Student: The target is ribosome-binding factor A from Planctomycetota: MTRRLEKVKGLIEQEISKVILYKLQDPRINLAATLTRVEPSPDLRMAKVFVSIKGDESTQKDILYALRHAKGYIQSEIASHLQLKNTPSLTFYLDEGKRKVGMSWN

The starting minibinder is: SAERSYQIMQMLRNLFLRIIDEVEEKYGPEAGKRMFEILARILFRIAKVLQALDAYEEALRSEGGEPSENQ

The predicted pose of the binder on its target:
């Protein structure tokens, strides 16, 4: 990952964390959702966004759905605050607690 | 400020999650779920108040302390 890509990744992570924490219109997101990582493509055209969501399966499904519907808003916030000419297209994934726990990603 | 609001929200979120965990441990998963629903609504309202206060502070800086006026 290039030095520029790492810098942009960090900035995107900060913006998404702020949006998830208190800028969306779903109270459950503020409390239950945590950004775990962002994986931008090398050309910054897209980024995978992984979130951990506290709650039962029904709650996780509803919150993930809400995040996916907020994609345009989240992308707009990134573009506005980071002044990127080309904002990455975001795809949201649930990090279901298999993030490094008991699974090999070494 | 926006940075302070973010830190306050993180602190409150962590506190609320600990309260939920304690309620679930002491009174079971259904009680924990109810506490989650209550605290999520409270946190959301606090978030809106903090956002409004940040917006007001930004407006004051633009009018009172910085050359925010175009001639």
């Amino acid at each position: 990952m290039t030095r520029r890509l790492e810098k942009v990744k960090g900035l995107i992570e900060q913006e998404i964390s702020k949006v998830i924490l208190y800028k969306l219109q779903d109270p459950r997101i503020n409390l239950a959702a945590t950004l775990t990582r962002v994986e931008p493509s090398p050309d910054l055209r897209m980024a995978k966004v992984f979130v951990s969501i506290k709650g039962d399966e029904s709650t996780q499904k509803d919150i993930l759905y809400a995040l996916r519907h907020a994609k345009g808003y989240i992308q707009s916030e990134i573009a506005s605050h980071l002044q990127l000419k080309n904002t990455p297209s975001l795809t949201f994934y649930l990090d279901e607690g298999k993030r490094k726990v008991g699974m090999s990603w070494n | 400020s926006a940075e302070r609001s973010y830190q306050i929200m993180q602190m409150l979120r962590n506190l609320f999650l600990r309260i939920i965990d304690e309620v679930e441990e002491k009174y079971g998963p259904e009680a924990g779920k109810r506490m989650f629903e209550i605290l999520a609504r409270i946190l959301f309202r606090i978030a809106k108040v903090l956002q409004a206060l940040d917006a007001y502070e930004e407006a004051l800086r633009s009018e009172g302390g910085e050359p925010s006026e175009n001639q």

Tutor: Every structure here is computed, and each sequence change's effect is inferred from those predictions rather than measured.

Student: In the binder's first helix, M9 lies against target L21 and Y22, and Q10 grazes L21. R13 contacts target L21 and L31 and hydrogen-bonds to T34 and the backbone of N30, L31 and A33. Would one anticipate weaker predicted binding from M9Y+Q10Y+R13V?

Tutor: Yes, far weaker, with no reliable pose predicted. Valine cannot make arginine's side-chain hydrogen bonds, though the tyrosines may also crowd the interface.

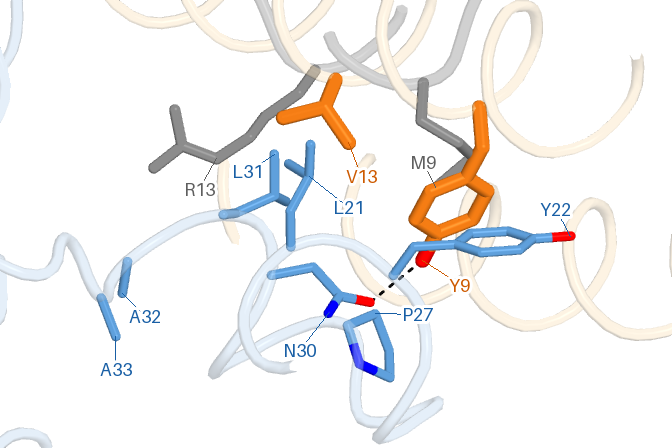
R13V and M9Y near target L21, Y22 and L31, with old side chains gray, new ones orange and target residues blue. The close-ups each come from a single predicted structure, whose polar contacts are dashed; the text follows the consensus of the predictions, so the two can differ.

Student: Binder A2 brushes target Y22, and L17 meets target L31 and K54. Does A2K+R13F+L17Q weaken or strengthen predicted binding?

Tutor: It weakens it. F13 keeps the nonpolar contacts but loses the hydrogen bonds, a plausible cost. Q17 trades its packing for a bond to target L31's backbone.

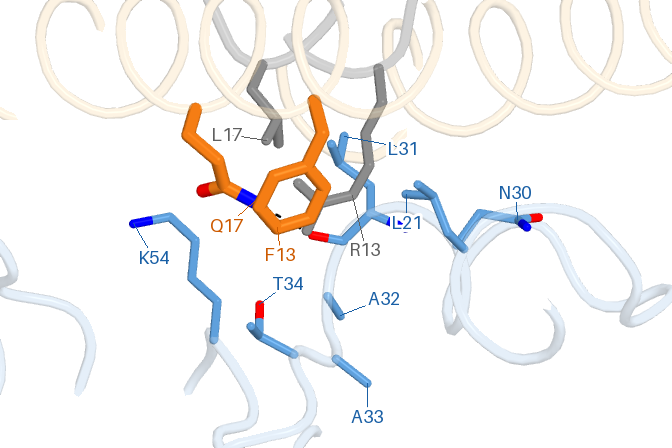
R13F and L17Q near target L21, L31 and K54.

Student: Is R13K alone, at that hydrogen-bonding position, predicted to bind less well?

Tutor: No, better, so it becomes the working design. K13 still reaches target L21, L31, T34 and the backbone of N30 and A33, though the L31 hydrogen bond goes. Its compact charged tip may fit these backbone oxygens better.

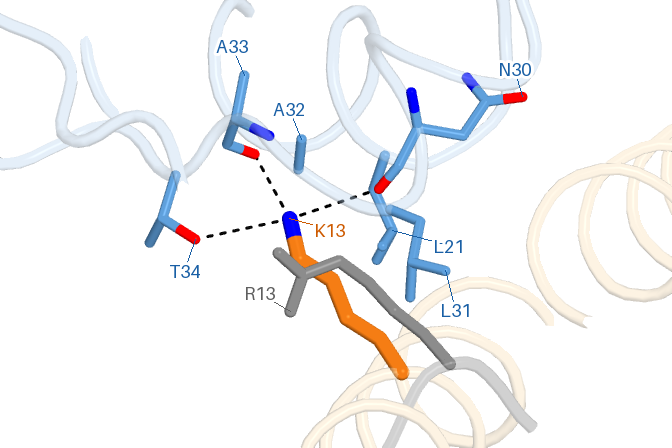
R13K near target N30, A33 and T34.

Student: Binder Y6 rests against target S17, K18, L21 and Y22, while E24 skims target K54. Any predicted penalty from Y6I+K13E+E24K?

Tutor: Yes, a large one, and no dependable pose emerges. Glutamate cannot donate K13's hydrogen bonds and probably repels the backbone oxygens, but the other replacements may contribute.

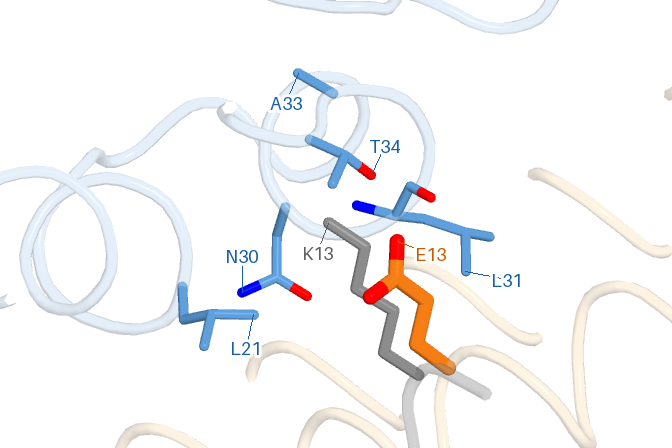
K13E near target N30, A33 and T34.

Student: In the binder's second helix, A40 sits against target P27 and L31, and Q51 touches target Y22 and hydrogen-bonds to its backbone. Would E24N+A40K+Q51V be expected to bind less well than the working design?

Tutor: Yes, weaker binding is predicted. K40 loses L31, V51 loses the hydrogen bond, and binder D21's salt bridge to target K54 disappears. Lysine may be too long for alanine's niche.

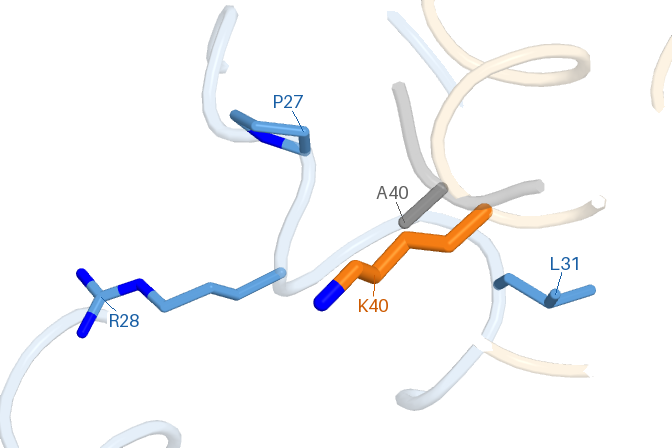
A40K near target P27 and L31.

Student: Binder F44 covers target Q25 and P27. Does A2L+E24K+F44M weaken or strengthen predicted binding?

Tutor: It weakens it greatly. M44 keeps those neighbors and L2 settles against target Y22, but binder F36 loses target R28. Losing the ring or reversing the charge near target K54 could be responsible.

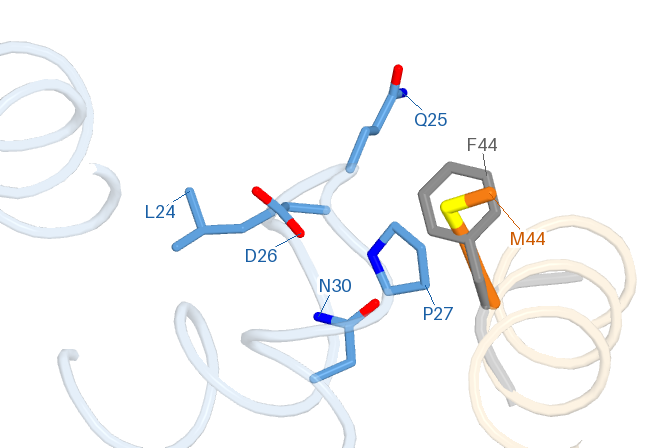
F44M near target Q25 and P27.

Student: Binder I20 touches target K54, and N70, in a loop, has no lasting contact. Is Y6F+I20V+N70E predicted to bind less well?

Tutor: No, better, and all are carried forward. F6 keeps tyrosine's partners, suggesting that the hydroxyl is dispensable. V20 only grazes K54, E70 stays uninvolved, and binder K13 loses its bond to target T34, so the contacts leave the gain unexplained.

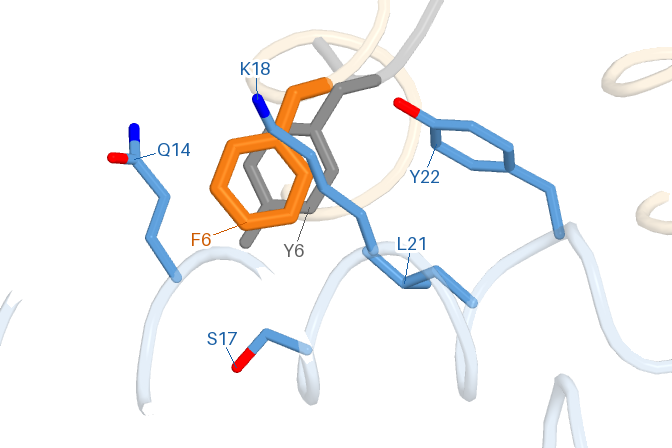
Y6F near target S17, K18, L21 and Y22.

Student: Binder F16 brushes target L31, and D21 forms a salt bridge with target K54. Any predicted penalty from F6L+F16Y+D21N?

Tutor: Yes, a penalty. Y16 gains contact with L31, but L6 retains only target K18, and N21 offers K54 just a neutral hydrogen bond. Reduced coverage and lost charge pairing are both plausible causes.

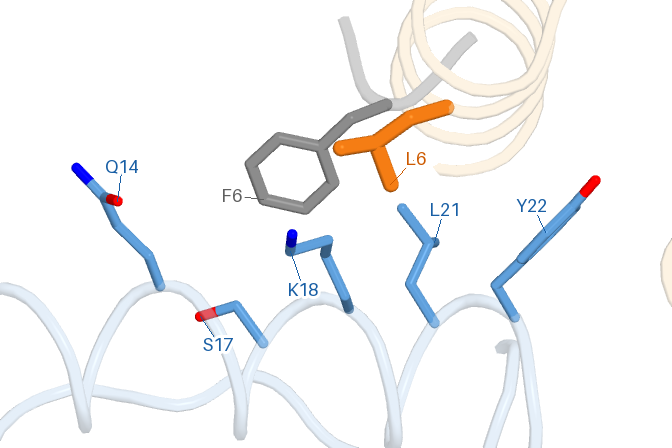
F6L near target K18, L21 and Y22.

Student: Binder E24 now forms a salt bridge with target K54, and R41 skims target P27. Would one anticipate weaker predicted binding from E24G+R41K+F44L?

Tutor: Yes, it is predicted to be much weaker. K41 and L44 keep their predecessors' partners, while G24 loses the bridge. Glycine may also loosen the helix, and leucine may fit less well than a ring.

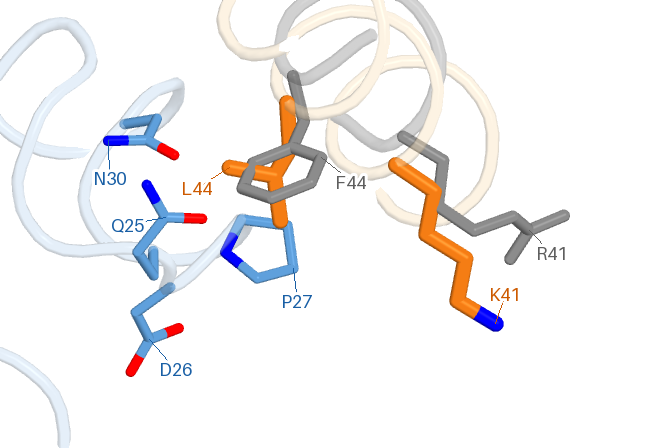
F44L and R41K near target Q25 and P27.

Student: Binder K48 lightly touches target Q25. Does F6H+A40K+K48A weaken or strengthen predicted binding?

Tutor: It weakens it sharply, and the pose shifts. H6 only brushes target Q14 and S17, K40 again loses L31, A48 loses contact, and binder E24's bridge breaks. Polar side chains probably suit positions 6 and 40 poorly.

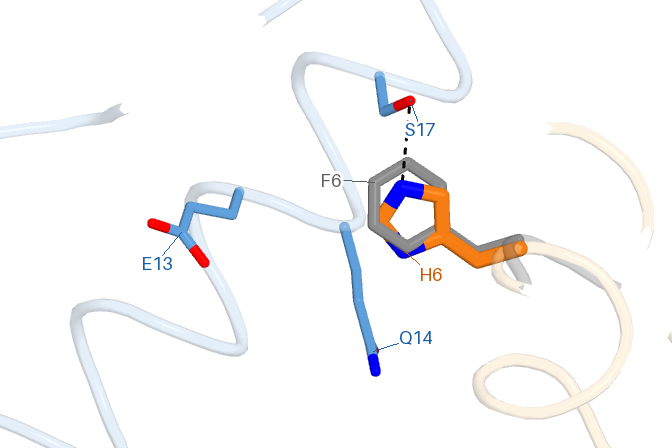
F6H near target E13, Q14 and S17, with the old binder laid onto the new pose.

Student: Binder A47 lies against target Y22, A2 still grazes it, and E37 has no regular partner. Is A2E+E37D+A47K predicted to bind less well?

Tutor: No, better, making this the working design. E2 forms salt bridges with target K18 and K23. K47 keeps Y22 and hydrogen-bonds to target N30 and L24's backbone, while D37 stays uninvolved. Binder K13 also regains target T34. The longer charged side chains probably help by reaching partners that alanine cannot, though neither is isolated.

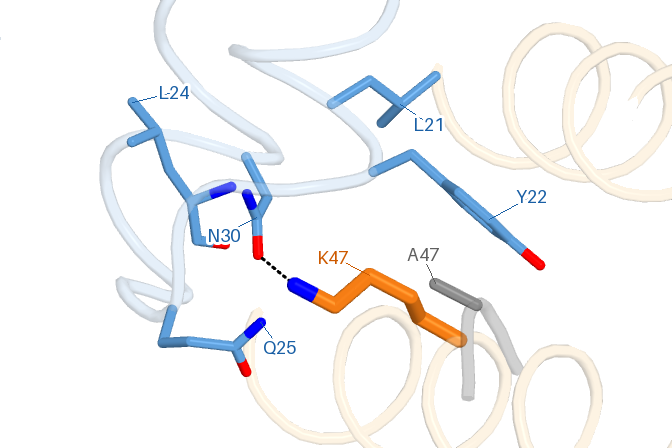
A47K near target Y22, L24 and N30.

Student: Binder V20 only skims target K54. Any predicted penalty from V20I?

Tutor: None, and no bonus either, so valine stays. I20 just brushes target L31 and K54, suggesting a tolerant edge position. The salt bridges from binder E2 to target K18 and binder K33 to target D56 vanish without evident cost.

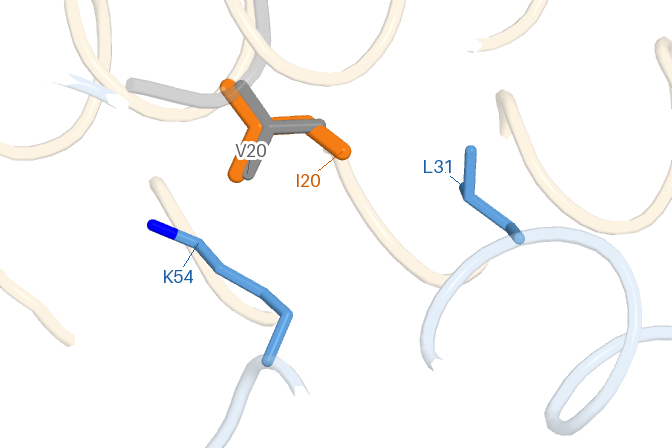
V20I near target L31 and K54.

Student: Binder L43 contacts target N30 and L31, E2 pairs with the target's lysines, and Q51 bonds to target Y22. Would E2D+L43I+Q51M be expected to bind less well than the working design?

Tutor: Yes, far weaker binding is predicted. D2 loses the salt bridges, perhaps being too short despite its charge. I43 also loses N30, and M51 cannot keep the backbone hydrogen bond, so the blame may be shared.

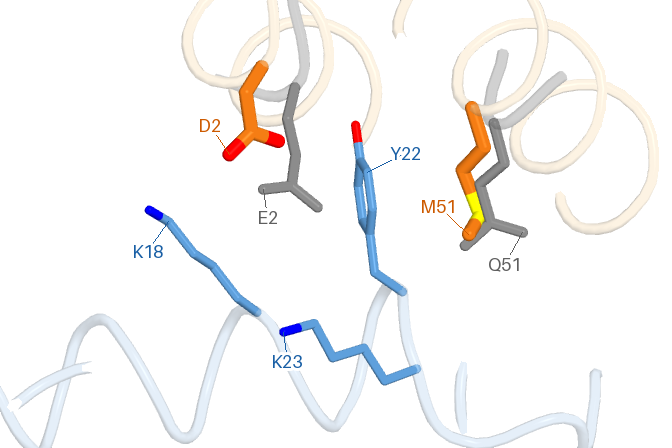
E2D and Q51M near target K18, Y22 and K23.

Student: Binder K13, A40 and F44 together reach target P27, L31 and their neighbors. Does K13Y+A40G+F44L weaken or strengthen predicted binding?

Tutor: It weakens it severely, leaving no trustworthy pose. Removing lysine's charged tip, alanine's methyl and phenylalanine's ring together probably strips too much support from this region.

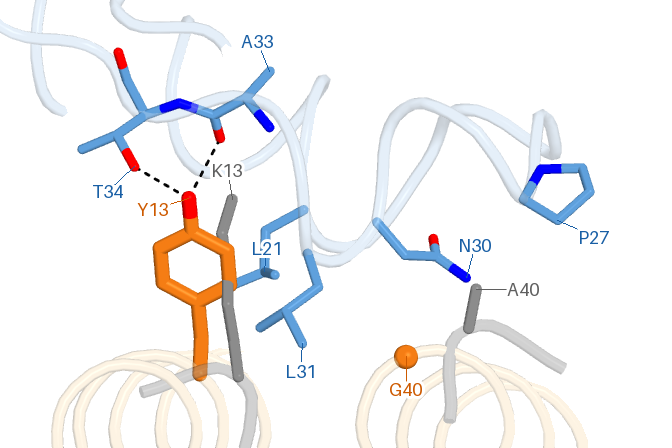
K13Y and A40G near target P27, N30 and L31.

Student: Binder Q10 now rests against target L21, K33 pairs with target D56, and L39 grazes target L31. Is Q10K+K33H+L39I predicted to bind less well?

Tutor: Yes, less well. K10 keeps L21 and I39 gains contact with L31, but the shorter, mostly neutral H33 only brushes D56. That bridge also disappears harmlessly with V20I, so it may not be the explanation.

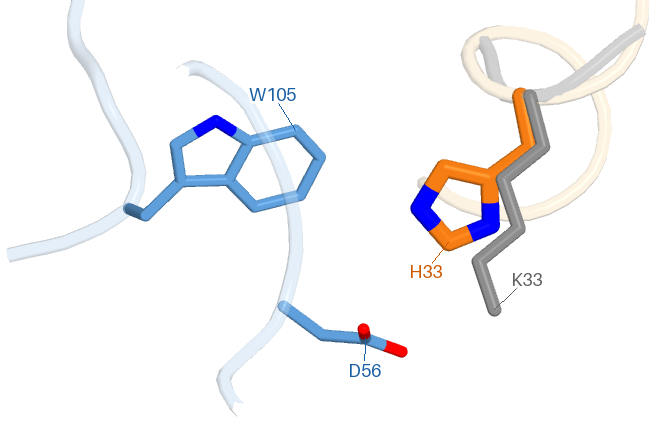
K33H near target D56 and W105.

Student: Binder F36 spans target R28, L31 and A32. Any predicted penalty from F36M+F44M+Q51R?

Tutor: Yes, there is one. M36 exchanges R28 for target K54, M44 adds target D26, and R51 preserves the bond to target Y22. Contacts remain plentiful, so flexible methionines may simply fit less snugly than rings.

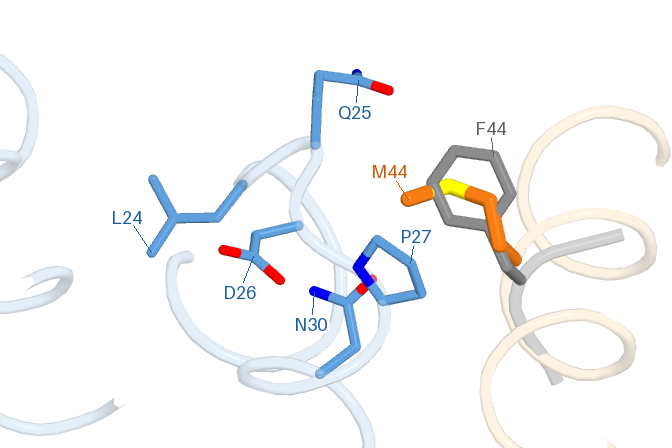
F44M near target Q25, D26 and P27.

Student: Binder F6 and M9 both meet target L21, and F36 meets target L31. Would one anticipate weaker predicted binding from F6N+M9K+F36N?

Tutor: Yes, far weaker, and the prediction settles on no convincing pose. Polar replacements in both helices probably remove the hydrophobic surface that holds these leucines.

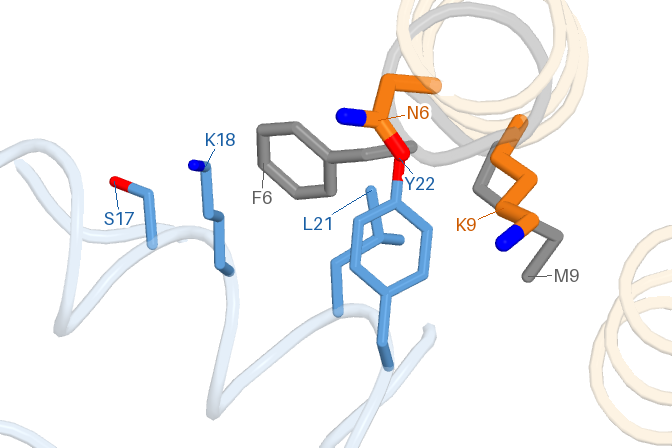
F6N and M9K near target K18, L21 and Y22.

Student: Does F44Q alone, replacing the ring against target Q25 and P27, weaken or strengthen predicted binding?

Tutor: It weakens it. Q44 still touches P27 and gains a hydrogen bond to Q25's backbone, while binder K33's bridge is lost. The new bond apparently cannot replace an aromatic face against proline, which fits the setbacks in designs carrying methionine or leucine here.

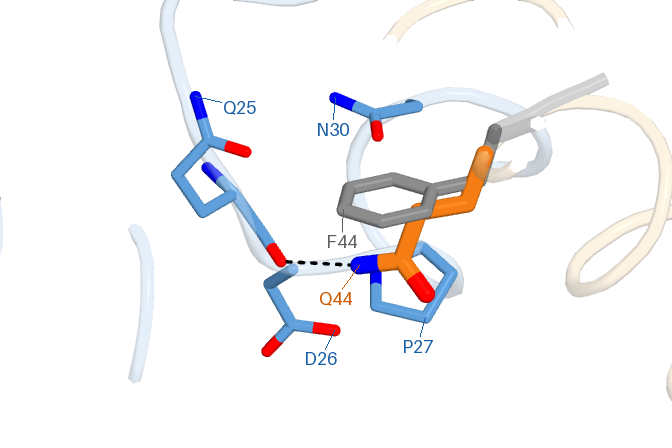
F44Q near target Q25 and P27.

Student: Which design is best overall?

Tutor: The one carrying R13K, Y6F+I20V+N70E and A2E+E37D+A47K, predicted to bind far better than the start: SEERSFQIMQMLKNLFLRIVDEVEEKYGPEAGKRMFDILARILFRIKKVLQALDAYEEALRSEGGEPSEEQ

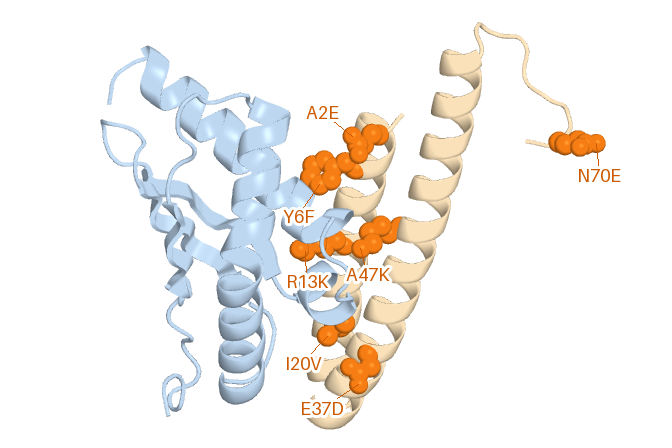
The final complex, with the target pale blue, the binder pale orange and side chains that differ from the start as orange spheres.

Student: What does this target want from a binder?

Tutor: The predictions favor hydrophobic cover for target L21, Y22, P27 and L31, supplied by binder F6, M9, L17, F36, L43 and F44, with a small alanine at 40. They favor lysine at 13, donating hydrogen bonds to the target's backbone, and designs with K47 and Q51 bonding around target Y22 to N30. Acidic binder residues complement the target's lysines: E2 reaches K18 and K23, while D21 and E24 reach K54.

They disfavor designs that remove the positive charge at 13, give up the hydrophobic rings at 6, 36 or 44, put lysine or glycine at 40, or shorten E2. The preferences for K13 over arginine and F44 over glutamine are the firmest, because most others come from combined replacements.